Side-chain choices for a minibinder against ribosomal protein bL12

This site asks a binder to deal with oily and charged surface at once: leucines, valines and a tryptophan lie close to arginines and a lysine, and covering a charge costs energy unless something replaces the water around it. The target is a Streptomyces protein containing the C-terminal domain of large ribosomal subunit protein bL12. All structures and binding changes here are computational predictions, not experimental observations.

Target sequence: MPDKYVLLVCDEVPHDVVLTDIGVRVLEVVQVVRRLTDLSLWRSKVLATQSPSLILVGVPQEDAEAAVTALREVGAQAEAREQPEPGFPSH

Starting binder, 68 residues: SNGGSSPAEQALMTALIRRFLEEEFGVHASEETGRRVLRLALRMPPEPEDDDALRRAYRRHLAERAAQ

Co-folded model of the target and the binder:
């Protein structure tokens, strides 16, 4: 029964989205961050202007890649990063 | 302005508020309106995780202008 492999394939590795540089179009980047995070205007501004900053935490890879694309379209630098696995003891 | 924010930061917040008001209420928001709403919002209690403070500040601004 291959359900263990099916679960591993269906469980995508969660990704974080990091805004590494807001760039020059600060107003537009804040608006994208607000849309991506659904945060208030105040919190979105704080988050976007504290680069490097974690914009999204633990999202599916497709959503992380779409977010990075949206941020780059308005001139920001951003990365999608796989979340580290929980620490596993080495035997 | 307040003593805790730079003029550049206040200008950014003013521009963001103008876009918020235009999107939320379907109106043109002048720079003066954006500054006024920012000032009012800063005096409101911070349940600030949502945008309700900005909505309340704008409604207060409208009420004050209607009394003129």
């Amino acid at each position: 029964m291959p359900d263990k492999y099916v679960l591993l394939v269906c469980d995508e590795v969660p990704h974080d989205v990091v805004l590494t540089d807001i760039g020059v179009r600060v107003l537009e980047v804040v608006q994208v961050v607000r849309r991506l995070t659904d945060l208030s205007l105040w919190r979105s501004k704080v988050l976007a202007t504290q680069s490097p900053s974690l914009i999204l935490v633990g999202v599916p890879q497709e959503d992380a890649e779409a977010a990075v694309t949206a941020l780059r379209e308005v001139g920001a630098q951003a990365e999608a990063r796989e979340q580290p696995e929980p620490g596993f003891p080495s035997h | 302005s307040n003593g805790g924010s730079s003029p550049a930061e206040q200008a950014l917040m003013t521009a963001l508020i103008r876009r918020f008001l235009e999107e939320e209420f379907g109106v043109h928001a002048s720079e003066e309106t954006g500054r006024r709403v920012l000032r009012l919002a800063l005096r409101m209690p911070p349940e600030p995780e949502d945008d309700d403070a900005l909505r309340r500040a704008y409604r207060r601004h409208l009420a004050e202008r209607a009394a003129q």

At the start, binder helix 1 lies across target V26, L27, V30, L41 and K45, helix 2 meets target W42, and the following loop and helix 3 reach target R34, S40, L41 and R43. Each mutant is built on and compared with the incumbent, the best design so far. Residues are the binder's unless marked as the target's.

S5L with R19V gives a predicted gain. In the N-terminal loop, S5 has no stable contact, whereas L5 rests against target W42. In helix 1, R19 gives up packing on target L27 and a salt bridge to target E28, leaving a valine that only grazes target Q31. E49 also gains a backbone hydrogen bond to target S40. Covering the tryptophan may outweigh the lost bridge, though neither substitution is isolated. Both carry forward.

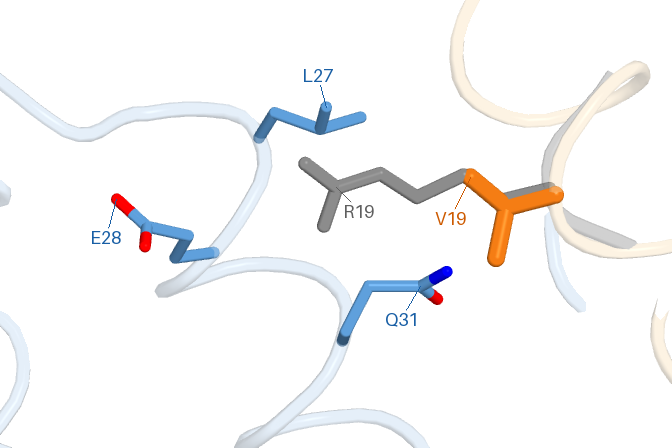
R19V beside target L27, E28 and Q31, with the old side chain gray, the new one orange and target residues blue. Dashes in these pictures mark polar contacts in a single prediction; only those that persist from model to model count as bonds in the text.

V37A and L42I, both in helix 2, rank far worse. Position 37 has no lasting target contact either way. L42 lies against target W42, and isoleucine loses that contact, perhaps because it branches closer to the backbone. New packing between F20 and target L41 does not make up the difference.

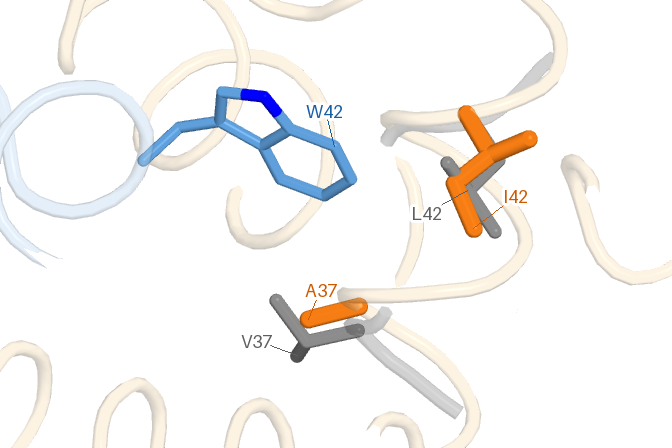
L42I and V37A, shown with target W42.

Pairing L12S with E49L brings a large predicted loss. L12 in helix 1 covers target V26, L27 and K45, while loop residue E49 hydrogen-bonds to target S40, touches target W42 and pairs with target R43. The mutant has no reliable modelled pose, so the likely costs, lost hydrophobic cover and a lost charge pair, are inferred from the old contacts.

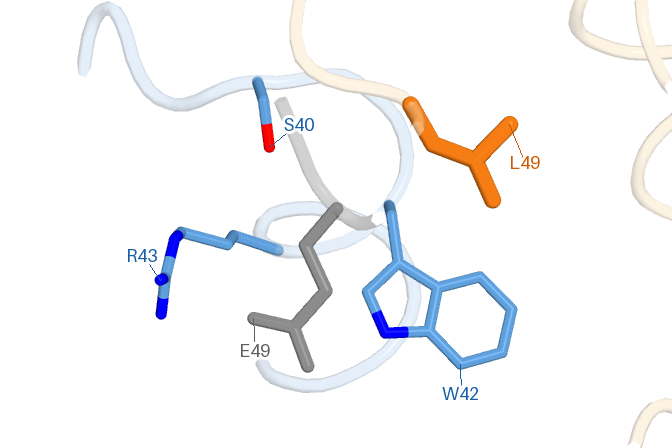
E49L with target S40, W42 and R43.

M13R plus L16Q ranks far worse. In helix 1, M13 lies against target W42 and K45, and L16 sits among target L27, V30, Q31, L41 and K45. The mutant cannot be placed with confidence. Plausibly, glutamine is too polar for that hollow and arginine is unwelcome beside the target's lysine.

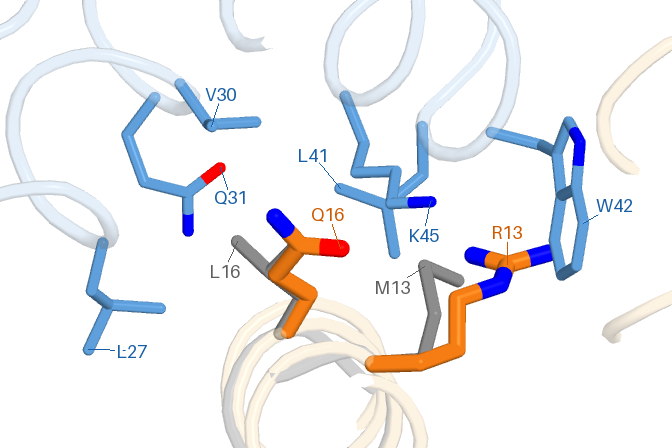
L16Q and M13R laid onto the earlier design's pose, with target L27, V30, Q31, L41, W42 and K45.

E23D leaves the ranking about level, and the incumbent stays. This helix 1 glutamate only brushes target R34, and the shorter aspartate makes no persistent contact, while E49 picks up packing against target R43. There seems to be little at position 23 to lose.

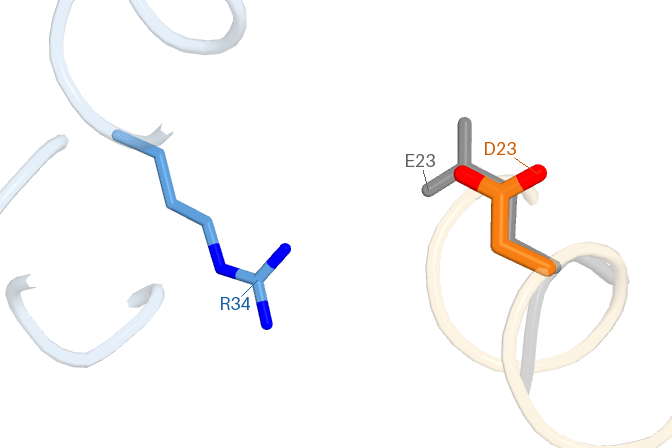
E23D near target R34.

L42Y produces a large predicted loss. Tyrosine sits against target W42 just as leucine does, so the contacts alone do not explain the result. The larger, more polar ring may fit poorly between helix 2 and the target.

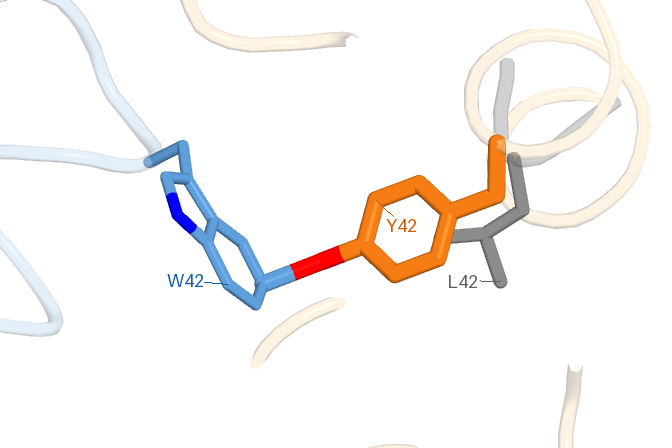
L42Y beside target W42.

With L5R and D51L, the design ranks far worse. D51 in helix 3 forms a salt bridge with target R34, touches target S40 and hydrogen-bonds to the backbone of target L41. A leucine side chain can supply neither polar interaction, and arginine replaces the leucine on target W42 with a positive charge. Either could matter, and no dependable pose emerges.

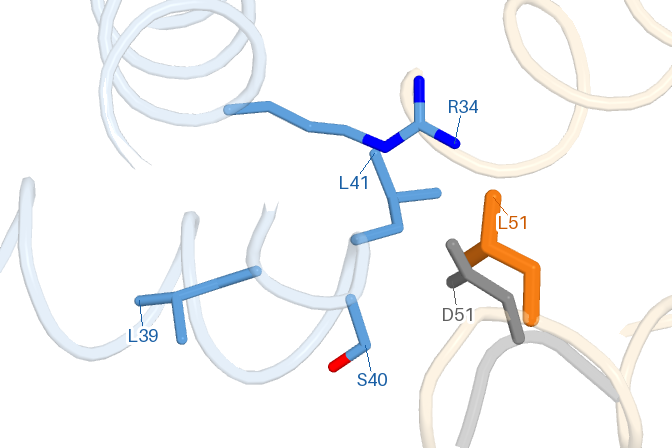
D51L laid onto the earlier design's pose, with target R34, L39, S40 and L41.

L5Q together with L12E gives a large predicted loss. Q5 hardly reaches target W42. E12 gives up target V26 and L27 and forms a salt bridge with target K45, while E9 loses its own bridge to that lysine. The mutant appears to shed hydrophobic cover just to exchange one charge pair for another, despite added packing of M13 on target L41 and L38 on target W42.

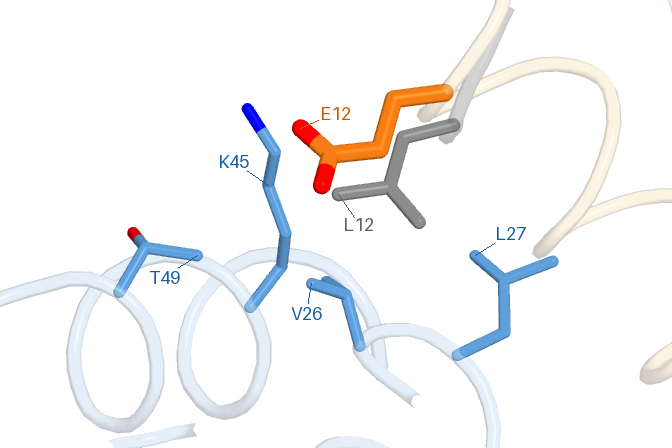
L12E with target V26, L27, K45 and T49.

Combining L12F and L16G ranks far worse. Both leucines normally meet target L27 and K45, and the mutant's placement is uncertain. Glycine probably empties the space L16 fills and loosens helix 1, so this says little about phenylalanine alone at position 12.

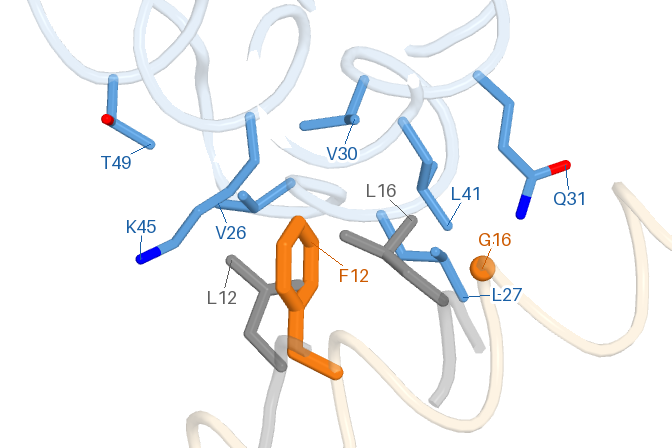
L12F and L16G among target V26, L27, V30, Q31, L41, K45 and T49.

A15G with R39E ranks better. In helix 1, alanine's packing against target L27 dwindles to a glancing touch, while F20 gains contact with target L41. Position 39 in helix 2 has no stable target contact before or after. A small shift of helix 1, or a more negative binder facing a basic site, might help, but the contacts do not settle it. Both substitutions join the incumbent.

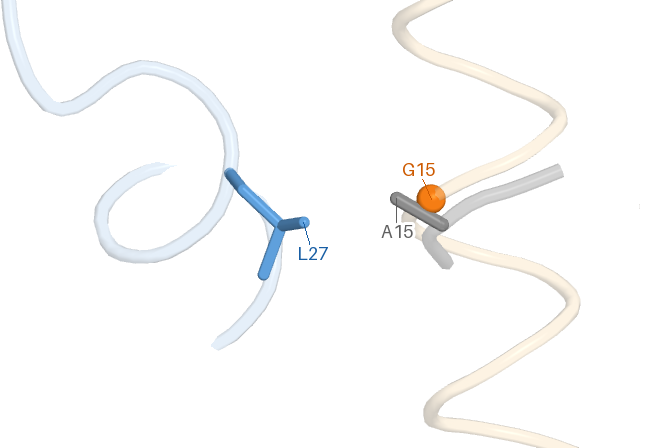
A15G beside target L27.

For L5Y plus E9H, the result is a large predicted loss. Tyrosine keeps the contact with target W42, but E9 in helix 1 trades its salt bridge to target K45 for a faint histidine contact. The missing bridge is a plausible cause, although tyrosine may also fit less well. L38 gains packing on target W42 without rescuing the mutant.

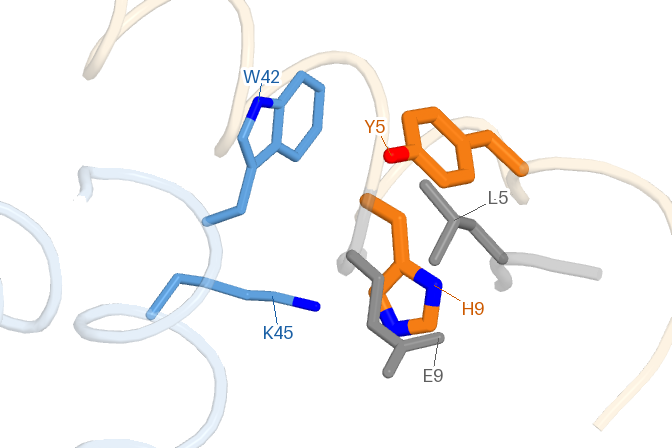
L5Y and E9H with target W42 and K45.

M13D and F20I, both in helix 1, rank far worse. In the incumbent, M13 covers target W42 and K45 and F20 meets target L41; the mutant yields no trustworthy pose. Aspartate is probably too short and polar to replace methionine, and isoleucine lacks phenylalanine's reach.

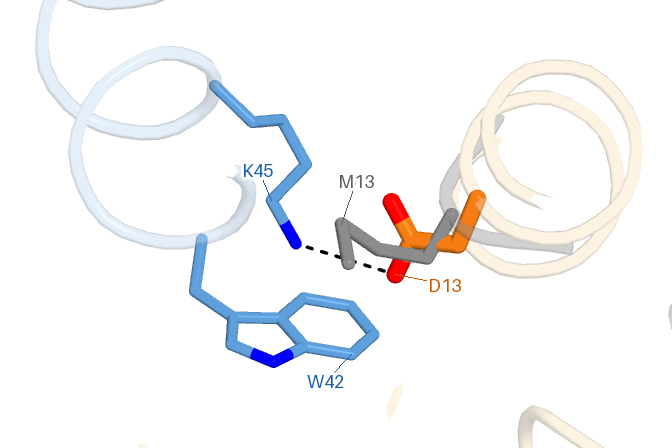
M13D with target W42 and K45.

E32A with D51N brings a predicted loss. Position 32 in helix 2 has no steady partner on the target in either form. N51 keeps the contact with target S40 and the hydrogen bond to the backbone of target L41, but loses the salt bridge to target R34. This suggests that the charge itself matters, though E32A may contribute.

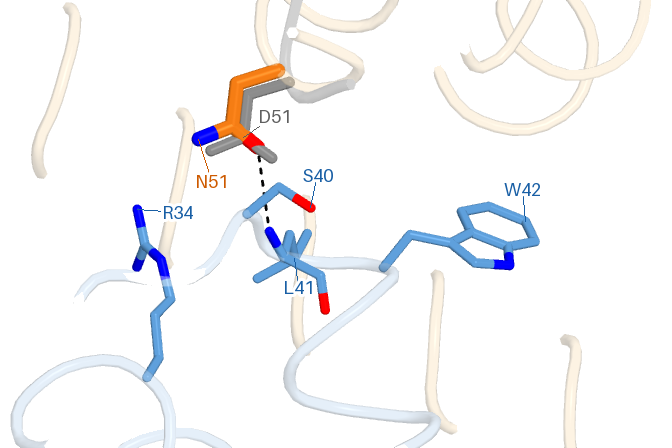
D51N with target R34, S40, L41 and W42.

The mutant carrying L12E and L16I ranks far worse. Its pose is too uncertain to read contacts from. Glutamate again puts a charge where leucine covers target V26 and L27, and isoleucine changes the shape offered to target V30 and L41, so both are suspects.

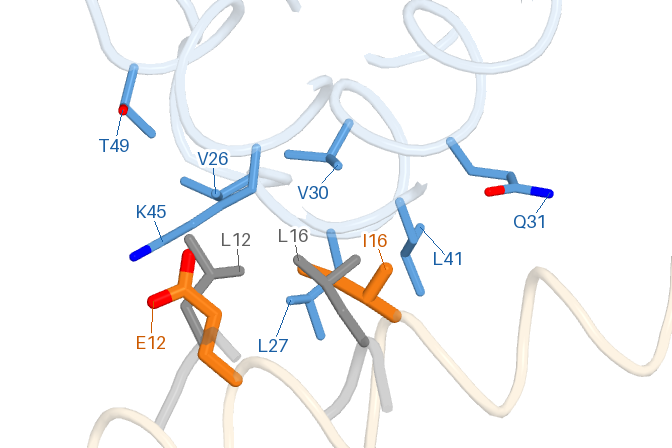
L16I and L12E among target V26, L27, V30, Q31, L41, K45 and T49.

E49P gives a predicted gain. The loop loses its salt bridge to target R43 and its backbone hydrogen bond to target S40, but proline stays against target W42, and L38 now packs there too. Proline may stiffen the loop in a shape that suits the tryptophan, which can be worth more than a surface charge pair. The substitution is kept.

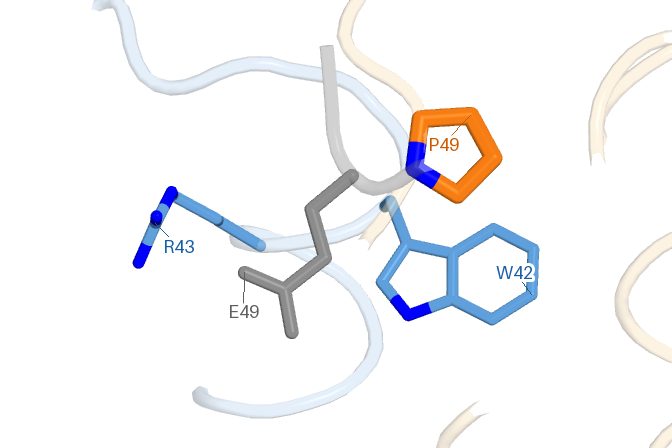
E49P beside target W42 and R43.

D50Y, in the same loop, ranks far worse. Aspartate only skims target S40, whereas tyrosine hydrogen-bonds to target R43, so the contacts do not account for the loss. Removing a negative charge near the target's arginines, or disturbing the turn into helix 3, could be responsible.

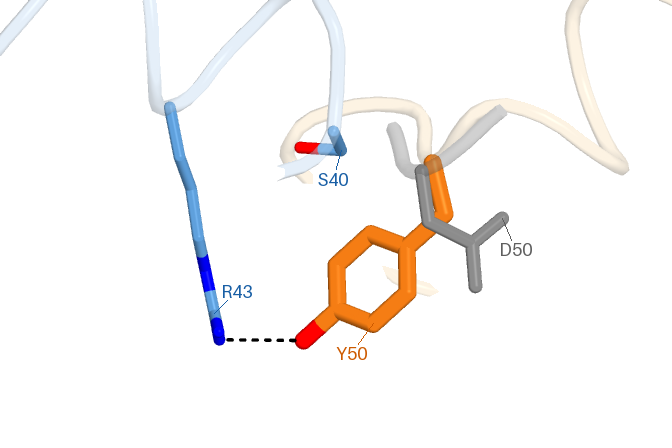
D50Y with target S40 and R43.

The best design overall carries S5L, A15G, R19V, R39E and E49P. It ranks far better than the start, and its interface is predicted with confidence.

Final sequence: SNGGLSPAEQALMTGLIRVFLEEEFGVHASEETGRRVLELALRMPPEPPDDDALRRAYRRHLAERAAQ

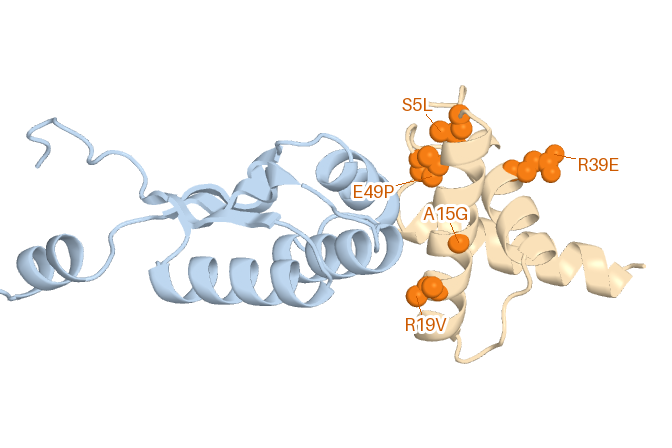
The final complex, with the target pale blue, the binder pale orange and side chains that differ from the start as orange spheres.

For this target, the predictions favor a hydrophobic face on helix 1: L12 and L16 over the patch formed by target V26, L27, V30, L41 and K45, M13 against target W42 and K45, and F20 joining L54 of helix 3 at target L41. They also favor surrounding target W42 with nonpolar side chains, here L5, L38, L42, P48 and P49. Shape appears to count, since leucine at position 42 outranks tyrosine even though both make contact.

Among polar residues, the predictions favor aspartate at 51, where it meets both target R34 and the backbone of target L41, and aspartate over tyrosine at 50. E9 may be worth keeping, although its bridge to target K45 is not among the final contacts. The salt bridges from positions 19 and 49 are both absent from designs that rank better.

Because most substitutions come in pairs, the pattern is firmer than any single assignment. It argues against polar or charged residues at 5, 12, 13 and 16, against hollowing out 16 or reshaping 42, and against removing the acid that faces target R34.